Editing a nanobody against a muconolactone isomerase domain-containing protein

The target is a muconolactone isomerase domain-containing protein from a Saprospiraceae bacterium: MKNVFLIELELNFSFRNQIQTASRLMNQMLADGQIQIYGISRDLNRMWITTVADSELEVWELVSHLPVESIMDPVITTLNTYNQAINMIFPSVSLN

The starting nanobody, numbered sequentially along its chain, is: EVQLVESGGGLVQAGGSLRLSCVASGILSSNAILAWYRQPPGNERDWVATIKREETFYADSVKGRFTVSRDNAKNTLYLQMNSLEPEDTATYYCWDFNRAIWGQGTLVTVSS

Folding the sequences together gives this model.
Amino acid sequence: MKNVFLIELELNFSFRNQIQTASRLMNQMLADGQIQIYGISRDLNRMWITTVADSELEVWELVSHLPVESIMDPVITTLNTYNQAINMIFPSVSLN
Amino acid sequence: EVQLVESGGGLVQAGGSLRLSCVASGILSSNAILAWYRQPPGNERDWVATIKREETFYADSVKGRFTVSRDNAKNTLYLQMNSLEPEDTATYYCWDFNRAIWGQGTLVTVSS
Repeated sequence: MKNVFLIELELNFSFRNQIQTASRLMNQMLADGQIQIYGISRDLNRMWITTVADSELEVWELVSHLPVESIMDPVITTLNTYNQAINMIFPSVSLN
Repeated sequence: EVQLVESGGGLVQAGGSLRLSCVASGILSSNAILAWYRQPPGNERDWVATIKREETFYADSVKGRFTVSRDNAKNTLYLQMNSLEPEDTATYYCWDFNRAIWGQGTLVTVSS
């Protein structure tokens, strides 16, 4: 049975030097269906990822393949309830 | 200053075993999230195993052959490696997700 997991990460300062590489990886994972949503805080200090998996094992495999030099203090939460708007809002203007 | 120091690497024949140790210079929390990564020659670091409290997680390539464990009284993380293959040749690093620090690495060479 699949569950929805929320992954919360702190991004260390070196992430700023890796943001293009990290974005490319995250966008590929979105396209492949490995994750459902990700968000990065405006100050670049936090990231949130949601993913659908059979177990926390699969989620830890995903986290462990991320560029660990850019992340710290991962927290994984199994969600009881997961809902999203039909039309998601993206801050596309600032992304060019 | 917190440091992680790996040891136990060496040259071993395929099919052999090694046990790696990673000693922390400070107290490891029982809630610390600790991991082993490895860097094969000329390649990027790859995940090997993670331990969170008593739960262990392994990369597919090492499942059934490697066992991660820890001894909180000794501030030590272990990796027991059995049935070693030449593809396991790498520098092995321990990683602390909470402190975001690496050890210096220990080289494992598996000859065929």

Every structure and binding outcome here comes from computer prediction, and none has been measured.

What does K52->V, in the nanobody's CDR2, do to the starting design? Predicted binding is reduced. Neither the long, charged lysine nor the compact valine gives a reliable placement on the target, so contacts cannot explain the difference. The starting design remains the parent sequence.

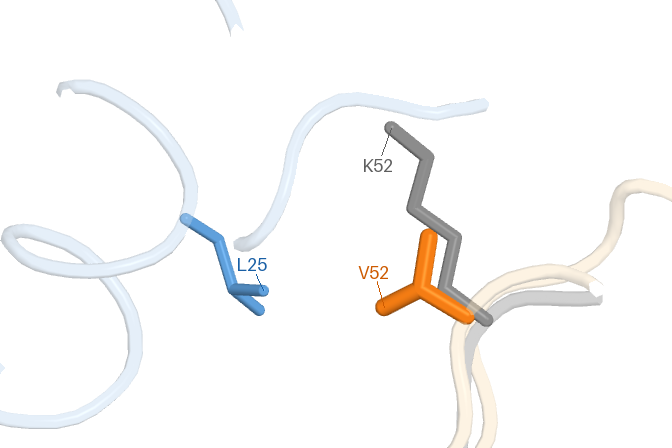
K52->V near target L25, with the old binder laid onto the new pose, the old side chain gray, the new one orange and target residues blue. Each close-up shows one of several predicted models, with close polar atoms joined by dashes; the text follows the consensus of the predictions, so the two can differ.

How does the CDR3 mutant N98->S fare? It is predicted to be harmful. Serine is shorter than asparagine and still polar, but with both poses uncertain, no particular interaction can be blamed.

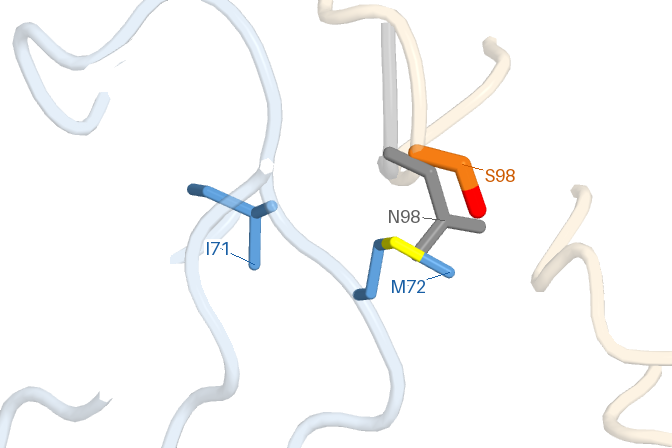
N98->S near target I71 and M72, with the old binder laid onto the new pose.

What follows from F57->Q in CDR2? Predicted affinity decreases. A flexible amide replaces an aromatic ring, and the nanobody still has no well-defined site, which leaves the cause open.

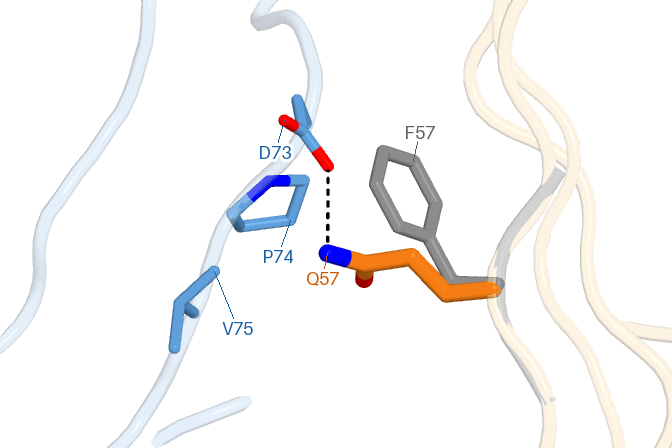
F57->Q near target D73, P74 and V75, with the old binder laid onto the new pose.

What happens when R53->G and F57->V are made together in CDR2? The pair is predicted to stabilize the complex greatly. A definite pose appears, with binder V57 against L57 on a target helix, a natural pairing of aliphatic side chains. G53 makes no lasting contact, although removing arginine may give the loop room or flexibility. Neither edit is tested alone, and both pass into the parent sequence.

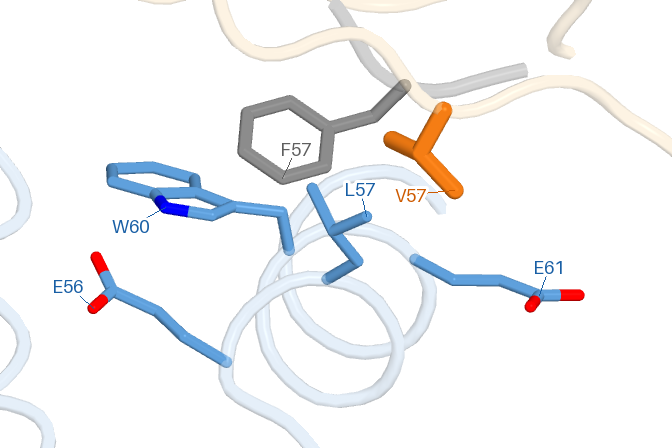
F57->V with target E56, L57, W60 and E61.

What about S30->E in CDR1 together with V57->Y? Predicted binding is sharply reduced. Binder position 30 has no steady partner before or after. Tyrosine keeps valine's contact with target L57 and also reaches W60, so a wider contact need not mean a better design. The ring may fit poorly, or the new negative charge may be unwelcome near this acidic surface.

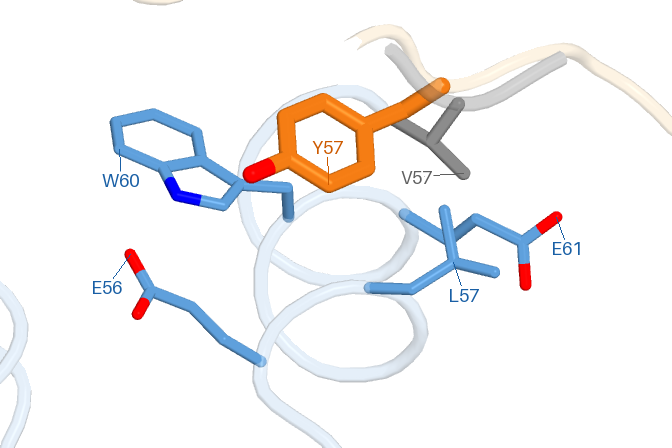
V57->Y with target E56, L57, W60 and E61.

How does the nanobody respond to I33->F in CDR1 and A100->K in CDR3? This mutant is predicted to be very damaging. In the parent sequence, I33 rests on target W60 and P74, and A100 on target M72. After the edits, the pose becomes uncertain. Both new side chains are larger, so crowding at either place is plausible.

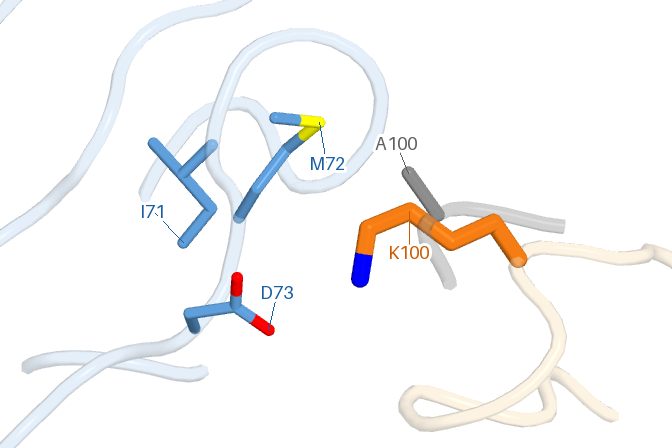
A100->K with target I71, M72 and D73.

What is the effect of K52->Y with V57->G? They are predicted to destabilize the complex severely. The binder's K52 and V57 lie against target W60 and L57, respectively, but the mutant has no dependable pose. Glycine has no side chain to cover the leucine, and tyrosine may be too broad beside the tryptophan. Either could be responsible.

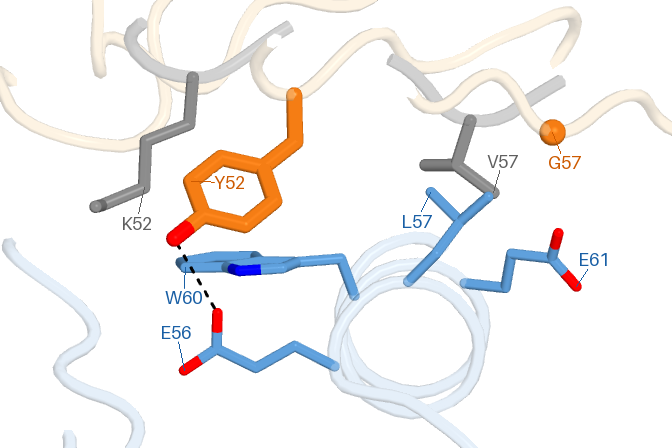
K52->Y and V57->G with target E56, L57, W60 and E61.

How do I33->V and the CDR2 edit T50->V compare with the parent sequence? Predicted affinity decreases. Binder V33 keeps isoleucine's contact with target W60 but no longer reaches P74. Binder V50 also touches W60, but gives up threonine's hydrogen bond to target S64. Valine has threonine's shape without its hydroxyl, so that missing bond is a plausible cost, though two things change at once.

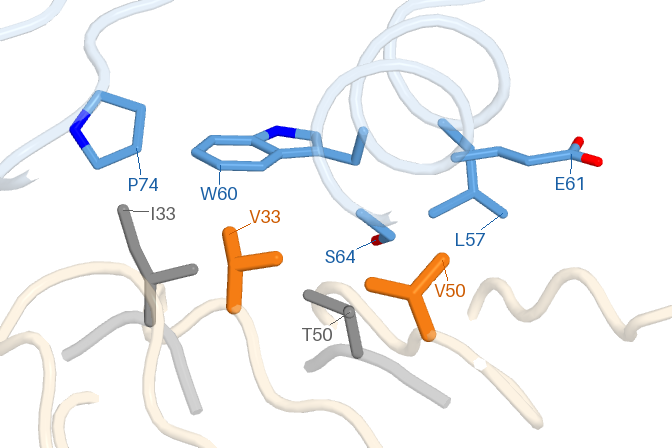
T50->V and I33->V with target L57, W60, E61, S64 and P74.

What comes of I33->E paired with F97->I in CDR3? The pair is predicted to be highly harmful. In the parent sequence, F97 lies against target V68 and P74 and forms a backbone hydrogen bond with D73. The mutant cannot be placed reliably. Glutamate would bring a charge to the nonpolar patch of target W60 and P74, while isoleucine reshapes the neighboring contact.

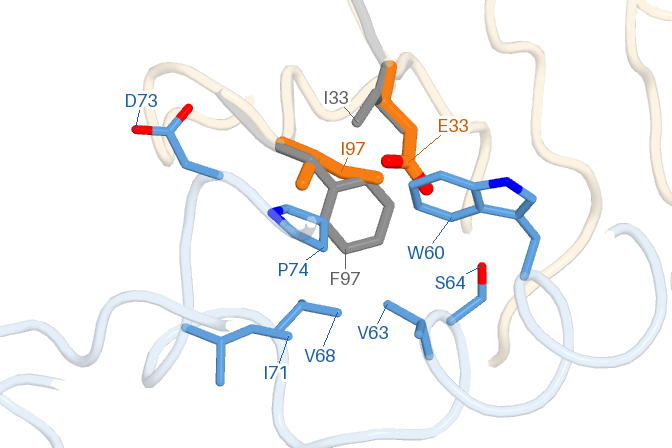
F97->I and I33->E, laid onto the earlier pose, with target W60, V68, D73 and P74.

What do E55->K in CDR2 and W95->Q in CDR3 do together? Predicted binding is greatly reduced. Binder E55 sits near the like charge of target E56, so reversing it looks attractive on paper. However, the mutant also removes the indole ring that covers target V68, and the pose becomes uncertain. Losing that hydrophobic cover may outweigh any electrostatic benefit, but the edits are not separated.

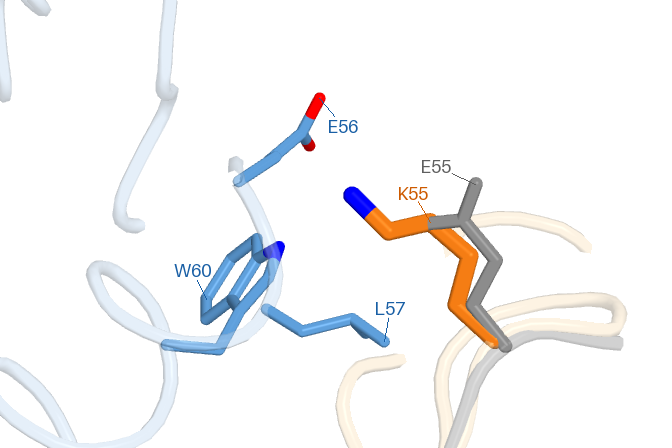
E55->K, laid onto the earlier pose, with target E56, L57 and W60.

What does K52->V do now that the parent sequence carries G53 and V57? It is predicted to be advantageous. Both lysine and valine touch target W60, but valine probably offers the ring a nonpolar surface without holding a charge nearby. The same edit was unfavorable in the starting design, so its value depends on the surrounding loop. V52 joins the parent sequence.

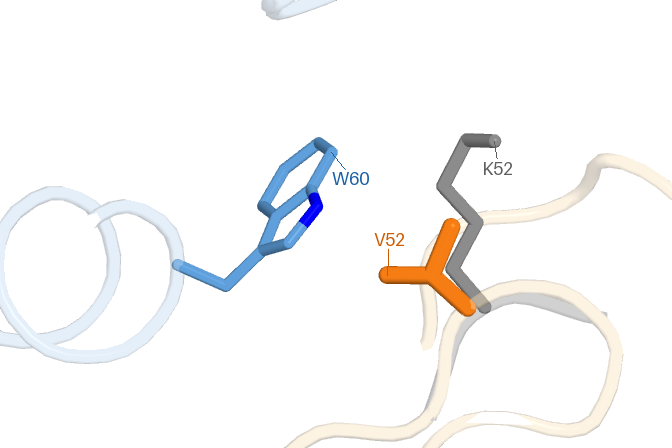
K52->V with target W60.

How does F97->I fare alone? It is predicted to destabilize the complex. The binder's phenylalanine contacts target V63, V68 and P74, whereas isoleucine only grazes W60, V63, S64 and P74. The backbone bond to target D73 shifts from binder position 97 to N98. The binder's V52 and V57 gain contact with target L57 and E61, respectively, but its I33 leaves target P74 and its framework W47 loses a hydrogen bond to target S64. Isoleucine, branched close to the backbone, may fill this space poorly.

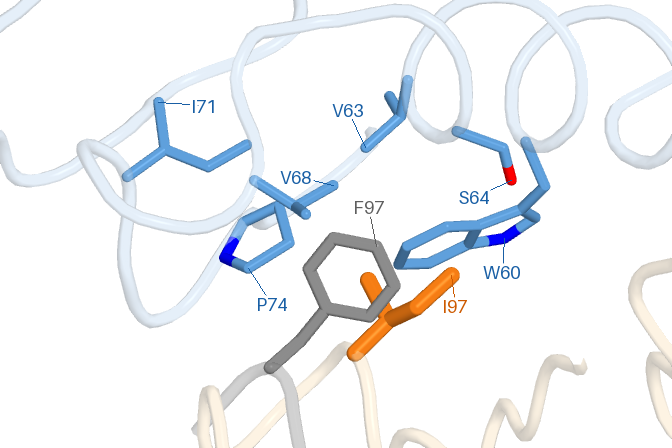
F97->I with target W60, V63, S64, V68, I71 and P74.

What about V57->Y combined with F97->L? Predicted affinity decreases steeply. The binder's contacts from V57 to target L57, and from F97 to target V63, V68 and P74, give way to an uncertain pose. Both mutants containing Y57 fare poorly, which casts suspicion on that ring, though each has a companion edit.

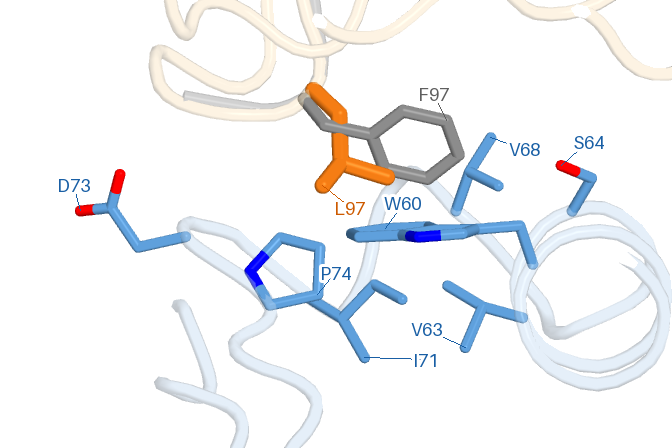
F97->L, laid onto the earlier pose, with target V63, V68, D73 and P74.

What happens with A100->M alone? It is predicted to be very harmful. The binder's alanine touches target M72, and methionine leaves the nanobody without a convincing placement. Together with the earlier lysine mutant, this suggests little room for a long side chain here, charged or not.

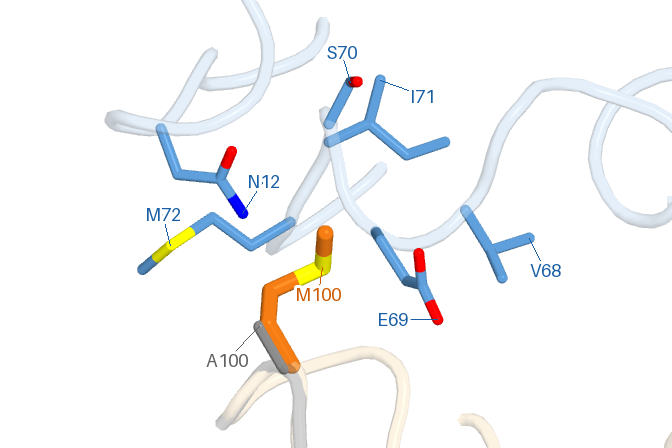
A100->M, laid onto the earlier pose, with target N12, V68, E69, I71 and M72.

How does N98->Y change the picture? Predicted binding is strongly reduced. The binder's asparagine hydrogen-bonds to target D73, while the tyrosine mutant has no trustworthy pose. Tyrosine can donate a hydrogen bond too, but its hydroxyl sits beyond a bulky ring, probably in the wrong place for this aspartate.

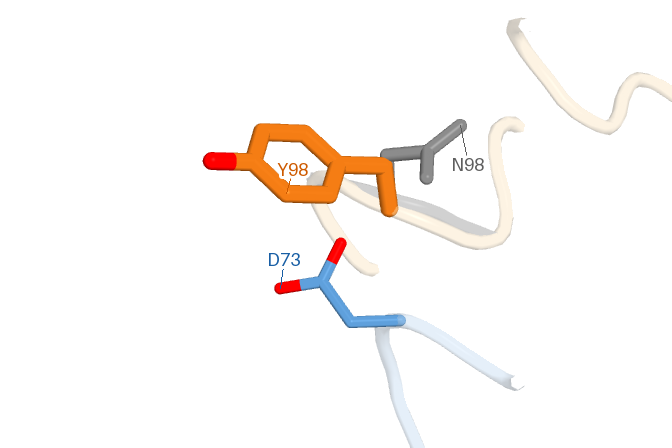
N98->Y, laid onto the earlier pose, with target D73.

What is the result of T50->Q? The edit is predicted to be severely damaging. The binder's threonine hydrogen-bonds to target S64, and with glutamine the pose is no longer well defined. Considering the valine mutant as well, this position seems to need both short reach and a polar group.

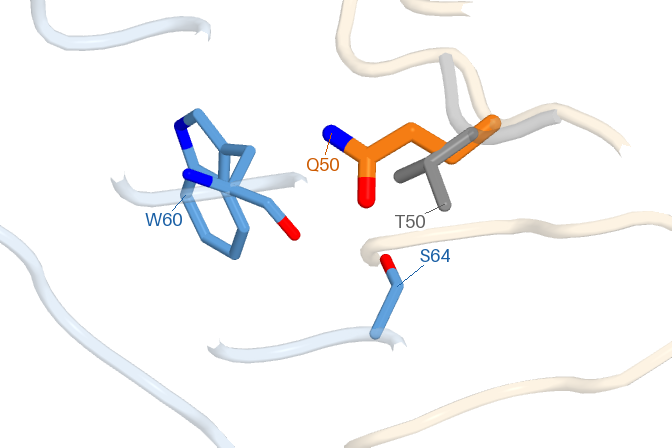
T50->Q, laid onto the earlier pose, with target W60 and S64.

What do N31->S in CDR1 and F97->L do together? Predicted binding is improved. Binder position 31 has no steady target contact in either form. Leucine retains only phenylalanine's contact with target V68, and binder N98 takes over the backbone bond to target D73. Binder V57 gains target E61, while framework W102 loses its contact with target V68 and its hydrogen bond to E69. These shifts do not clearly explain the gain, and neither edit can take sole credit. Still, leucine is evidently acceptable in this setting, which adds to the suspicion of Y57 in the earlier pairing. Both edits enter the parent sequence.

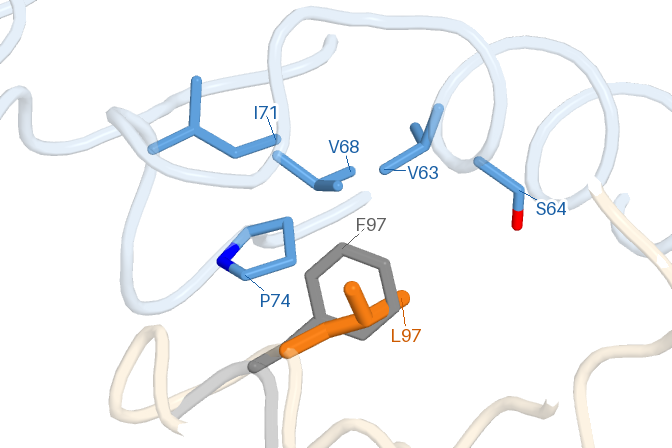
F97->L with target V63, S64, V68, I71 and P74.

How does the combination of I33->W and W95->Y fare? It is predicted to destabilize the complex markedly. Binder W33 adds target V63 and I76 to the existing W60 and P74 contacts. Binder Y95 still touches target V68 and now hydrogen-bonds to its backbone, but loses E69. Elsewhere, the binder's E55 moves from target L57 to W60, and its L97 and A100 gain target P74 and M72, respectively. The added contacts do not account for the decline, though the larger ring at 33 may displace the loops, or tyrosine may cover V68 less well.

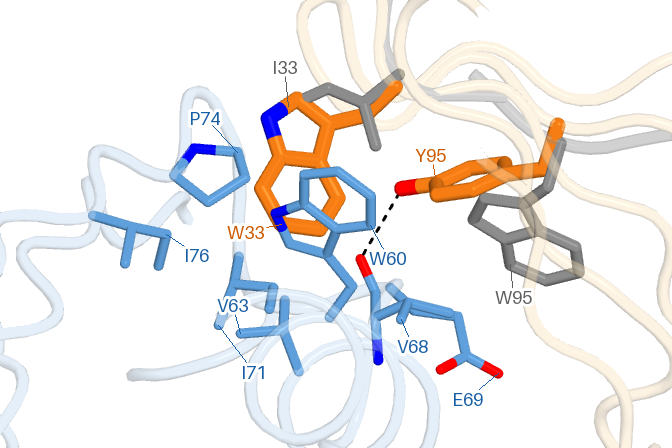
I33->W and W95->Y with target W60, V63, V68, E69, P74 and I76.

What does I33->T do? It is predicted to be tolerated, with binding about unchanged. The binder's threonine keeps the contact with target W60 and loses P74, as valine did. The proline contact therefore seems dispensable, which points toward T50->V as the costlier edit in that earlier pair. With no clear gain, I33 stays.

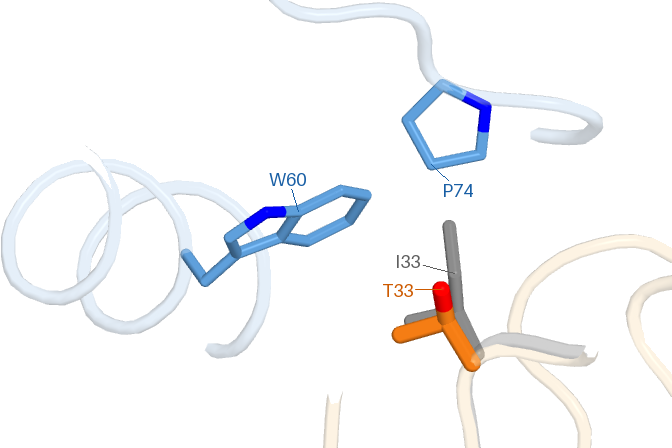
I33->T with target W60 and P74.

The best design carries N31->S, K52->V, R53->G, F57->V and F97->L, and has a confidently modelled interface and far better predicted binding than the start: EVQLVESGGGLVQAGGSLRLSCVASGILSSSAILAWYRQPPGNERDWVATIVGEETVYADSVKGRFTVSRDNAKNTLYLQMNSLEPEDTATYYCWDLNRAIWGQGTLVTVSS

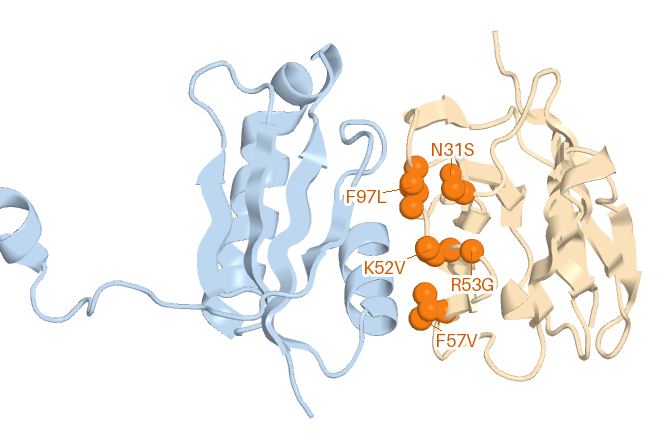
The final complex, with the target pale blue, the binder pale orange and side chains that differ from the start as orange spheres.

The predictions favor compact side chains against the target helix bearing L57, W60, E61 and S64. Valines suit binder positions 52 and 57, alongside G53, while position 33 accepts isoleucine or threonine against target W60. Binder T50 supplies a short hydrogen-bonding group for target S64. The framework contributes too, though its roles are untested by edits: W47 lies along target E61, S64 and H65, Y37 bonds to the backbone of target S64, and R45 forms a salt bridge with target E69, which binder W102 also touches.

At the adjoining target loop, the predictions favor hydrophobic cover for V68 from binder W95 and L97, asparagine at binder position 98 beside target D73, and a small alanine at 100. They argue against long side chains at binder positions 50 and 100, isoleucine at 97 and tyrosine at 98. With less certainty, because those edits came in pairs, they also discourage aromatic rings at 33, 52 and 57, a charge at 33, glycine at 57, and replacing T50 with valine or W95 with a smaller residue.